A leucine near the N terminus of the target, a Pseudomonas (S)-ureidoglycine aminohydrolase cupin domain-containing protein, sits in a strand where three hydrophobic side chains of the starting design converge. That design is a 65-residue minibinder with three helices and a short strand. All structures and outcomes here come from a model's predictions, and none is measured in the laboratory.

Target sequence: MSLGIDSVIDFAASPAQPLVETIDHGDLLSPPYQARTWVHYQDPSGAFVAGVWEAGSCVEKFVAEHEEFCQILQGTVRLTDEQGEAKEFGPGSQFTIAAGFRGLWENLGTVRKAYVTWAAP

Starting binder sequence: MSREEIESIIRELKEYGIKIEKFPETEEEKKQFELFLVYLSRSHSNEEIREAVRRQLREYYERLR

Modelled complex:
Amino acid sequence: MSLGIDSVIDFAASPAQPLVETIDHGDLLSPPYQARTWVHYQDPSGAFVAGVWEAGSCVEKFVAEHEEFCQILQGTVRLTDEQGEAKEFGPGSQFTIAAGFRGLWENLGTVRKAYVTWAAP
Amino acid sequence: MSREEIESIIRELKEYGIKIEKFPETEEEKKQFELFLVYLSRSHSNEEIREAVRRQLREYYERLR
Repeated sequence: MSLGIDSVIDFAASPAQPLVETIDHGDLLSPPYQARTWVHYQDPSGAFVAGVWEAGSCVEKFVAEHEEFCQILQGTVRLTDEQGEAKEFGPGSQFTIAAGFRGLWENLGTVRKAYVTWAAP
Repeated sequence: MSREEIESIIRELKEYGIKIEKFPETEEEKKQFELFLVYLSRSHSNEEIREAVRRQLREYYERLR
């Protein structure tokens, strides 16, 4: 039996509410910040997640444990590796982060992104 | 997920520096919170937080048996 049209999720029409965190963990290098996370779709295993994330200015140590696709909707993200090499991504840009990347994640102002993450169950 | 279970998870997250700003009250909010926890257990940038959430979820699922 195939899935029907209700399995096609329109994020703009989704009733999902964001989970709101104030973040001040030990890997944070900036003042505390607030993040809002929408999970619009998660497959039954939890391996595949898609949604939206919005967060204030921050700099934190970042270790990617999952494969991630990002599309920046607002603001600029800077990712810096352990050798100090960096890339910046502003509105409209798209990128992936491979599992195993280690470095810094920086929001230059408020950032909003659409995301897809995948991690083996 | 019971209110006591949610309180325990939120308390532990706070010990790691994560404050959940709104307690999930309705059944829909609790469902969304569980989805968020599964996401955090695999995808949060901080390893200690991932491990803490993973342990809490394991304990919760064991109680459902």

The binder's strand pairs with target residues V20 to D24. Its second helix runs from the leucine, target L19, across neighbouring strands, and the following loop and third helix reach target D27, E60 and E65. Each step mutates the working design, the best so far, and is compared with it. Residues belong to the binder unless marked as the target's.

## Step 1: F36P and R50N

F36, in the second helix, packs against target L19, E21 and T37, while R50, in the third, forms a salt bridge with target E65. Together, F36P and R50N are predicted to diminish binding greatly, and no reliable pose emerges. Proline removes an aromatic ring and tends to break helices, and asparagine has no charge to pair with glutamate, so either could be responsible.

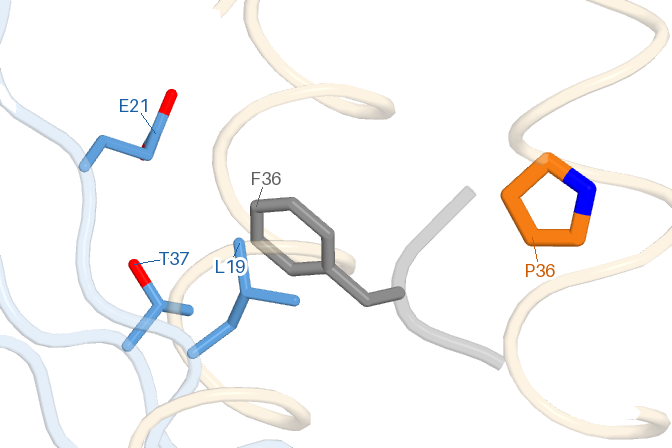
F36P, overlaid on the earlier pose near target L19, E21 and T37, with the old side chain gray, the new one orange and target residues blue. Each close-up shows one of several predicted models, with close polar atoms joined by dashes; the description keeps to bonds found in a majority of the models.

## Step 2: Q32L, F33L and V38S

All three mutations lie in the second helix, where Q32 grazes target A16 and V39, F33 rests on target L19, and V38 meets target Q42. The variant scores far below the working design, with its placement uncertain. Shrinking F33 and making V38 polar may weaken the helix's hydrophobic face.

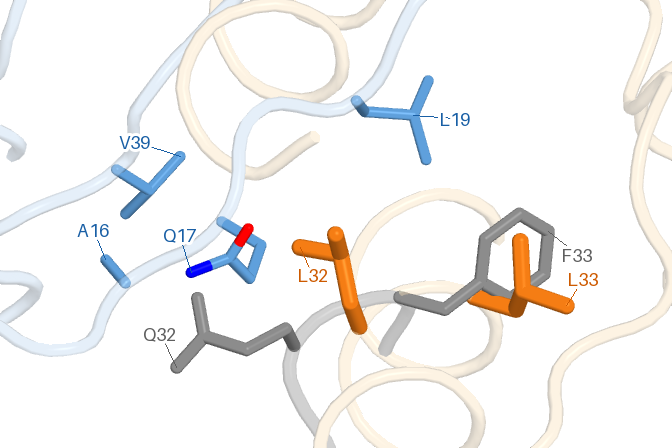
Q32L and F33L, overlaid on the earlier pose near target A16, Q17, L19 and V39.

## Step 3: K19E and E21G

K19, in the strand, makes a backbone hydrogen bond with target T22. Just beyond it, E21 pairs with the backbone of target V20, packs on that residue and hydrogen bonds to target T22. K19E with E21G scores about level with the working design and is not adopted.

Both backbone bonds survive, although the other contacts of E21 disappear, as does a bond from S45 to target E60. The pairing seems to depend mainly on the main chain, which would explain its tolerance of a charge reversal.

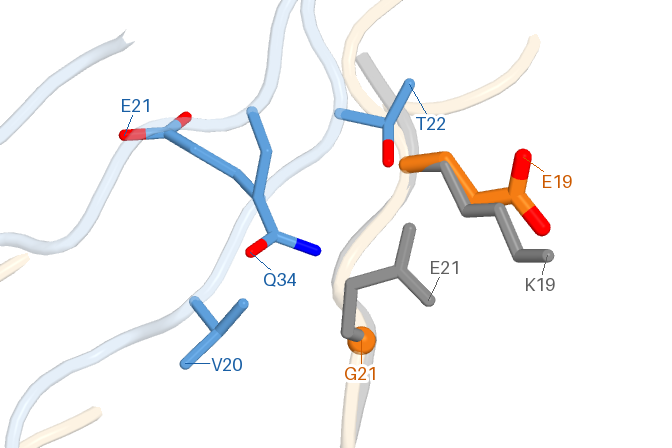
E21G and K19E beside target V20, E21, T22 and Q34.

## Step 4: S43N, N46I and R50K

S43, ending the second helix, hydrogen bonds to target H66. The loop residue N46 does the same with target D27, and R50 pairs with target E65. By the model, the triple mutant is much less likely to bind, and it has no dependable pose. Isoleucine cannot donate a side-chain hydrogen bond to aspartate, which may matter, but three polar contacts are disturbed at once.

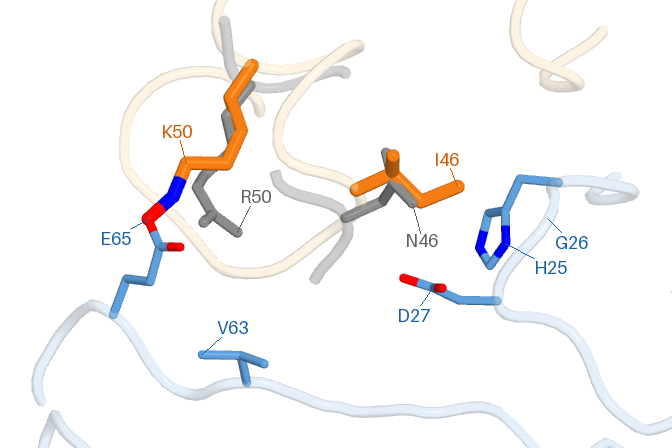
N46I and R50K near target H25, G26, D27, V63 and E65.

## Step 5: G17S, F36Y, R42M and R50I

G17 bonds through its backbone to target D24, and R42 hydrogen bonds to the backbone of target G46. F36 covers target L19, E21 and T37, and R50 bridges to target E65. Mutating all four is predicted to diminish binding sharply, leaving the complex unresolved. Hydrophobic replacements cannot reproduce either arginine's polar bond, though the hydroxyls added at 17 and 36 could also contribute.

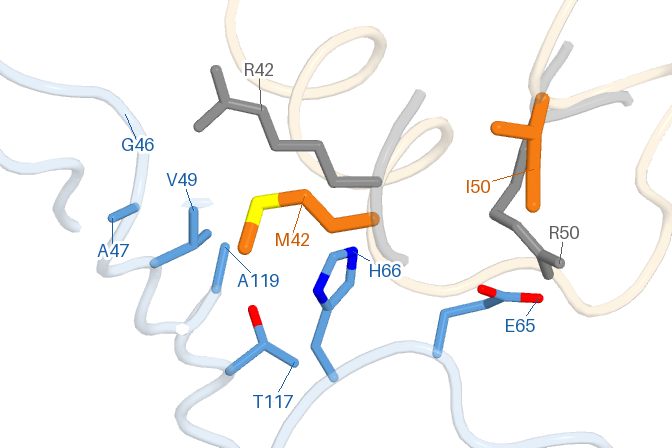
R42M and R50I near target G46, E65, H66 and A119.

## Step 6: E21S and R50E

E21 contacts target V20 and T22, and R50 offers target E65 a positive charge. With E21S and R50E, the design scores far below the working one and gains no credible placement. Since position 21 accepts glycine in step 3, repulsion between E50 and target E65 is the likelier cause.

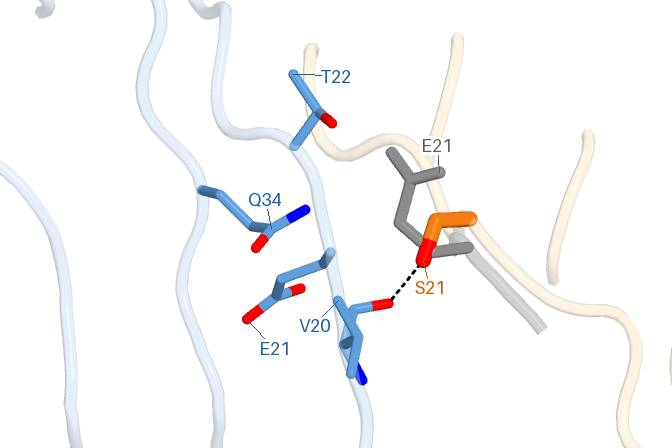
E21S beside target V20, E21, T22 and Q34.

## Step 7: Y39F, R42S and N46R

Y39, in the second helix, lies against target T37, V49 and Y115, while R42 and N46 bond to target G46 and D27, respectively. These mutations leave the binder far less likely to bind, by the model, which cannot position it with confidence. Serine may be too short to reach the target loop, and arginine too long for the space by target D27 despite its complementary charge.

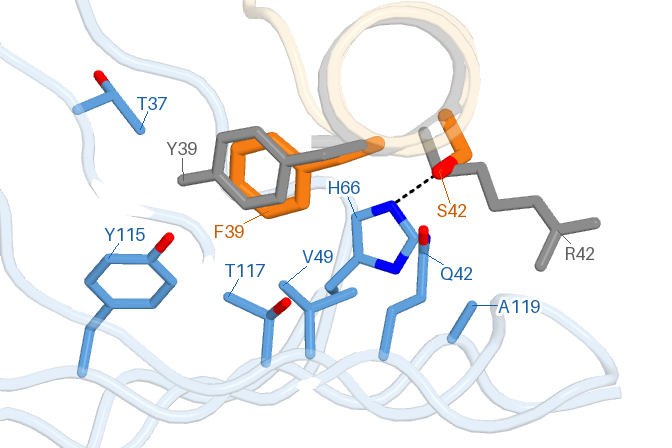
Y39F and R42S near target T37, V49, H66 and Y115.

## Step 8: G17K and R50P

G17 leads into the strand and pairs with target D24, whereas R50 holds target E65 from the third helix. A large predicted drop in binding follows G17K and R50P, and no convincing pose is found. Proline removes the salt bridge and probably distorts the helix, and lysine may disfavor a backbone shape open to glycine.

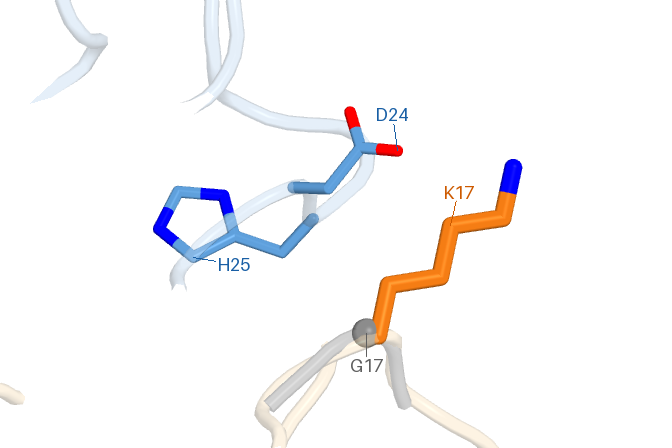
G17K beside target D24 and H25.

## Step 9: I20L and Y39F

I20 packs from the strand onto target L19, and Y39 touches target T37, V49 and Y115. The pair of conservative mutations scores below the working design.

The binder shifts. L20 meets target Q17 and L19, and F39 trades target Y115 for target V39. K19 now pairs with target V20 instead of T22, and G17 loses target D24, while E21 gains a salt bridge with target R36. The β-branched isoleucine, the tyrosine hydroxyl or both may help keep the strand in its original register.

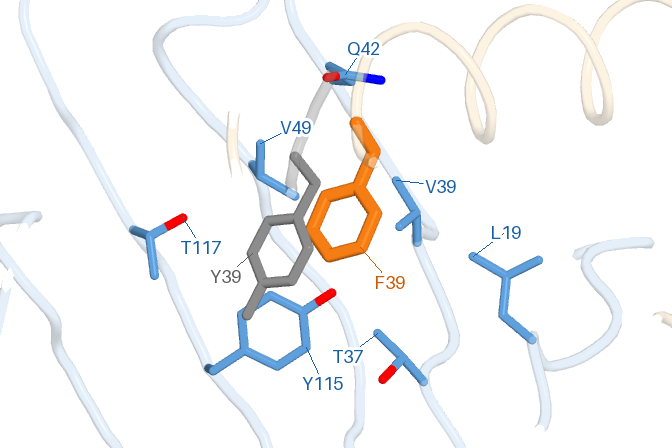
Y39F among target T37, V39, V49 and Y115.

## Step 10: E21A and L35Q

E21 lies along target V20 and T22. L35, in the second helix, packs on target Q42 and bonds to it through the backbone. E21A with L35Q is much less likely to bind, by the model, and yields no trustworthy pose. Given the earlier tolerance of glycine at 21, suspicion falls on the polar glutamine, which may pack poorly where leucine sat.

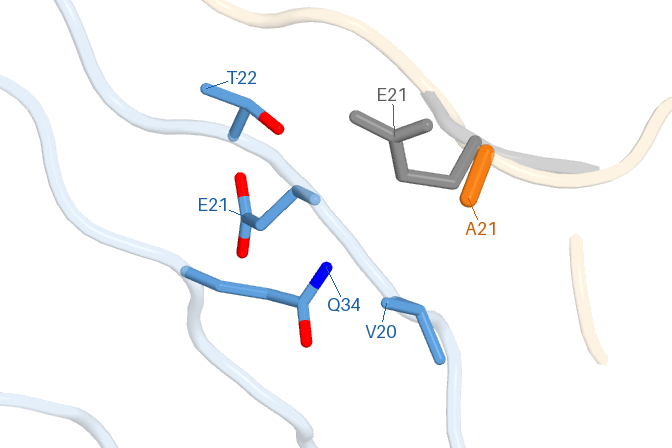
E21A beside target V20, E21, T22 and Q34.

## Step 11: E21A, R42K and R50K

E21 touches target V20 and T22, R42 bonds to the backbone of target G46, and R50 both packs and pairs with target E65. The combination is predicted to diminish binding.

A21 retains target V20 but loses the bond to target T22. K42 packs on target G46 without a hydrogen bond, and K50 keeps only the salt bridge. Y39 moves from target Y115 to H66 and T117, and S45 releases target E60. Lysine preserves charge but may not replace arginine's broader bonding surface. Because E21A allows a pose here, L35Q looks more suspect in step 10.

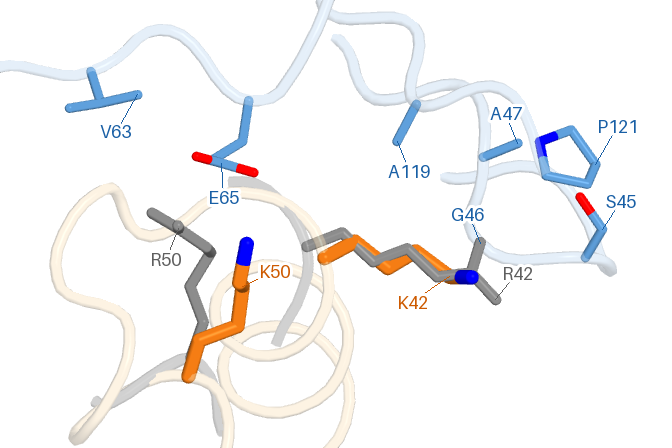
R42K and R50K near target G46, V63, E65 and A119.

## Step 12: K22N and R42Q

K22, in the loop after the strand, has no consistent target contact, and R42 engages target G46. The variant carrying K22N and R42Q scores above the working design and replaces it.

N22 hydrogen bonds to the backbone of target P18 and V20 and packs on target L19 and V20. Q42 keeps the bond to target G46, adds a backbone bond to target H66, and packs on target H66 and A119. A short amide plausibly extends the strand pairing, and position 42 appears not to need a charge. The two contributions cannot be separated.

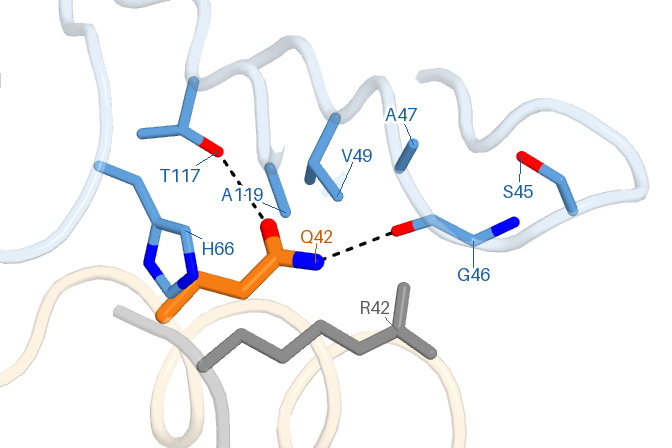
R42Q among target G46, H66, T117 and A119.

## Step 13: E21Y and E29N

E21 sits against target V20 and T22, while E29, early in the second helix, only brushes target Q17. By the model, E21Y and E29N make the design far less likely to bind, with no settled pose. A bulky ring may crowd the paired strands, or asparagine may destabilize the helix.

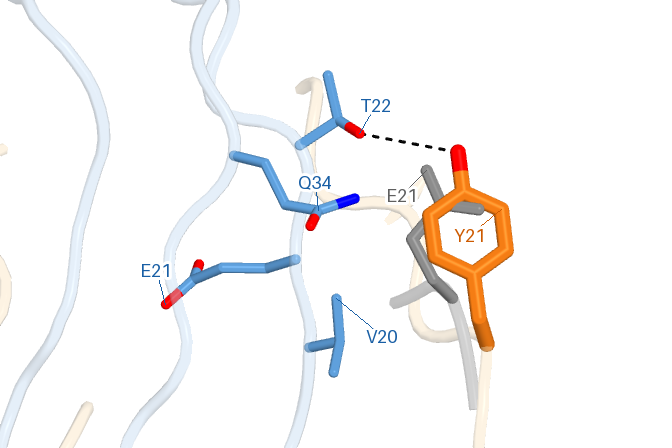
E21Y beside target V20, E21, T22 and Q34.

## Step 14: E29K and N46K

E29 makes glancing contact with target Q17, and N46 packs on target H25 while bonding to target D27. Two lysines in their place score far below the working design, and the binding mode is unclear. Isoleucine, arginine and lysine at 46 have each accompanied a large loss, suggesting that the compact amide fits best, although none is tested alone.

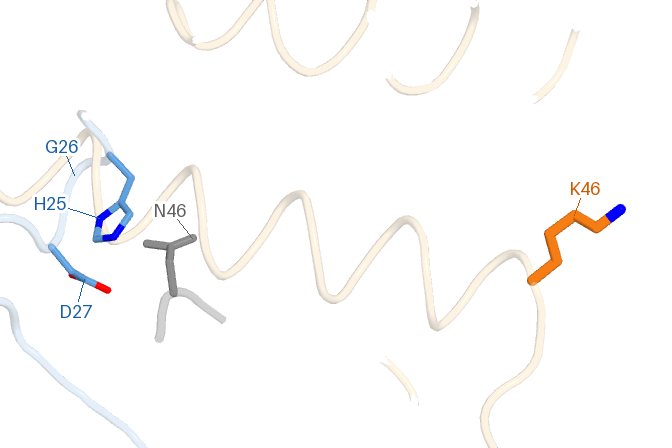
N46K, overlaid on the earlier pose near target H25, G26 and D27.

## Step 15: F33Y and S43A

F33 rests on target L19, and S43 by now makes only faint contact with target T117. F33Y with S43A is predicted to boost binding, and both are carried forward.

Y33 stays on target L19, and A43 packs on target H66. Nearby, F36 gains target P18, W38 and V39 while losing target E21. Alanine favors helices and may suit a spot where serine no longer bonds to the target, though the tyrosine could share the credit.

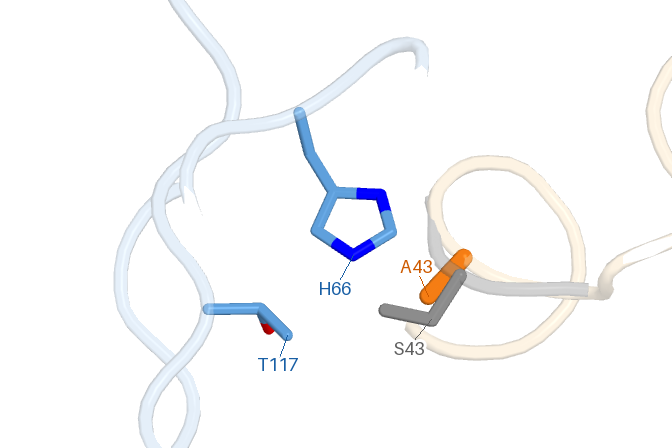
S43A beside target H66 and T117.

## Step 16: L35R, F36L, A43Q and E47P

L35 contacts target Q42, F36 spans target P18, L19 and T37 to V39, and A43 meets target H66. E47, in the third helix, packs on target V63 and pairs with target R102, but lies near the like-charged target E65. The quadruple mutant scores far below the working design and cannot be placed reliably. Charging position 35 and shrinking 36 probably disrupt the central packing, though crowding at 43 or proline at 47 may also matter.

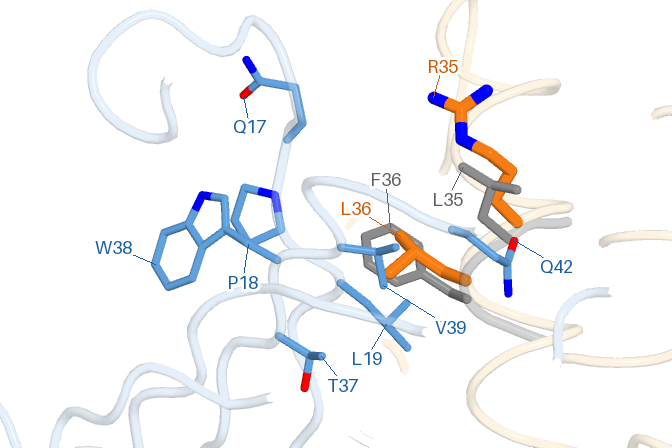
F36L and L35R near target L19, T37, V39 and Q42.

## Step 17: Y33F, E34L and I49V

Y33 lies on target L19, its neighbour E34 has no lasting target contact, and I49, in the third helix, packs on target H25. The mutant is more likely to bind, by the model, and becomes the working design.

F33 retains target L19, neither L34 nor V49 steadily touches the target, and I18 picks up target H25. These contacts do not clearly explain the gain, but the reversion suggests that the hydroxyl at 33 is dispensable.

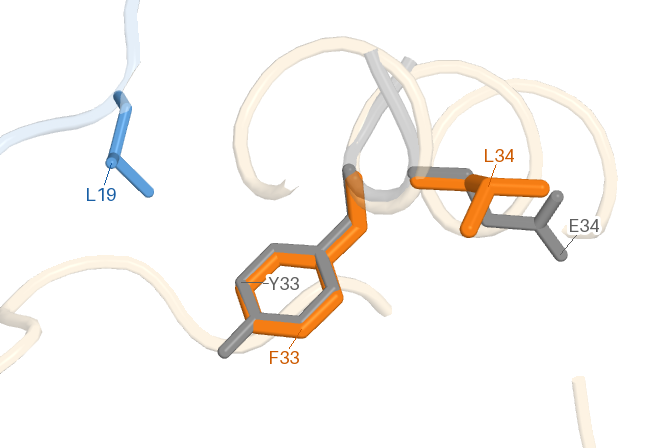
Y33F and E34L near target L19.

## Step 18: K19S and V38I

K19 pairs with the backbone of target T22, and V38 packs on target Q42 and G46. K19S and V38I leave predicted binding essentially unchanged and are not retained. Both new residues keep the same contacts, consistent with a main-chain role at 19 and room for an extra carbon at 38.

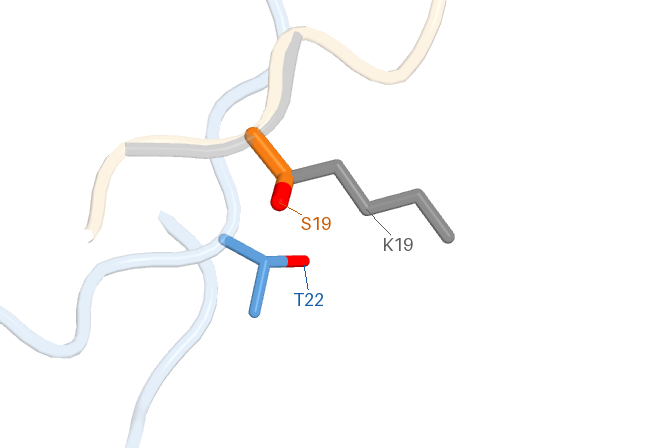
K19S beside target T22.

## Step 19: I9V, Q42H, H44S and E51R

I9, in the first helix, and E51, in the third, have no regular target contacts. Q42 bonds to target G46 and H66 and packs on target A119, while H44, in the loop, bonds to target E21. Together the mutations are predicted to boost binding, and all four are kept.

H42 gives up the bond to target G46, keeps that to target H66, packs on target H66 and A119, and hydrogen bonds to target T117. V9, S44 and R51 make no steady contacts. L35 gains target V39, F36 exchanges target P18 for E21, and I20 and N22 leave target L19. The imidazole's mix of flat surface and polar atoms may suit this site, but its effect is not isolated.

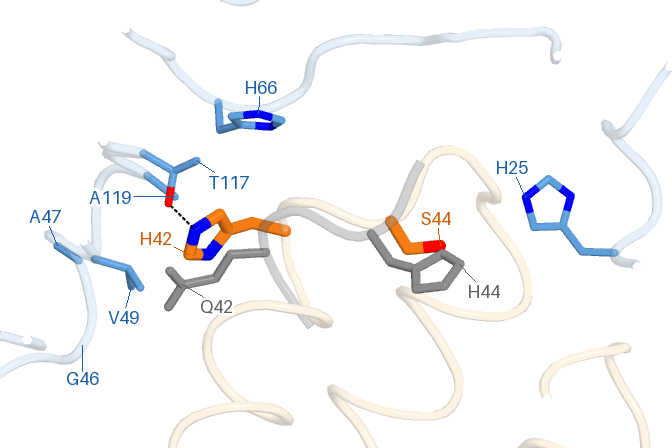
Q42H and H44S near target H25, H66, T117 and A119.

## What the target wants

The step 19 design is the best overall, scoring far above the start with a confidently modelled interface. It carries I9V, K22N, E34L, R42H, S43A, H44S, I49V and E51R.

Final binder sequence: MSREEIESVIRELKEYGIKIENFPETEEEKKQFLLFLVYLSHASSNEEVRRAVRRQLREYYERLR

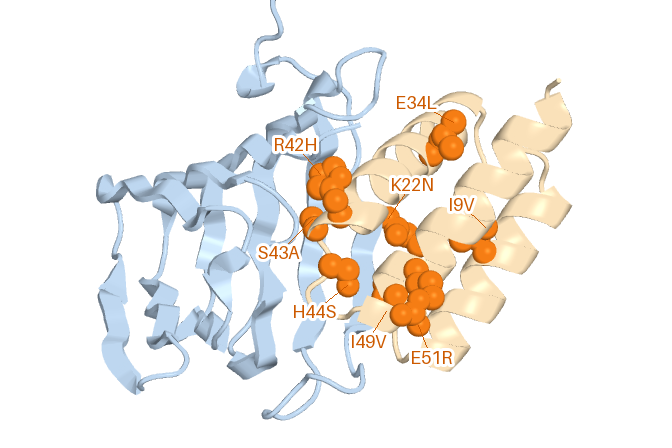
The final complex, with the target pale blue, the binder pale orange and side chains that differ from the start as orange spheres.

The predictions favor a strand paired in register with target V20 to D24, with glycine at 17, isoleucine at 18 and 20, and asparagine at 22 bonding to the target backbone. Position 19 accepts varied side chains, and 21 can do without one.

Along the second helix, they favor aromatics at 33 and 36 over target L19, aliphatic residues at 35 and 38 against target Q42, and tyrosine at 39 on target T37, V49 and Y115. Position 42 suits glutamine or histidine near target H66 and A119, with a small residue at 43. The acidic flank is matched by S45 at target E60, N46 at target D27, and R50 and R54 at target E65.

Because mutations come in groups, the cautions are inferences. The predictions argue against proline in the contacting helices, polar residues at 35 or 38, a bulky ring at 21, and replacing F36, Y39, N46 or R50.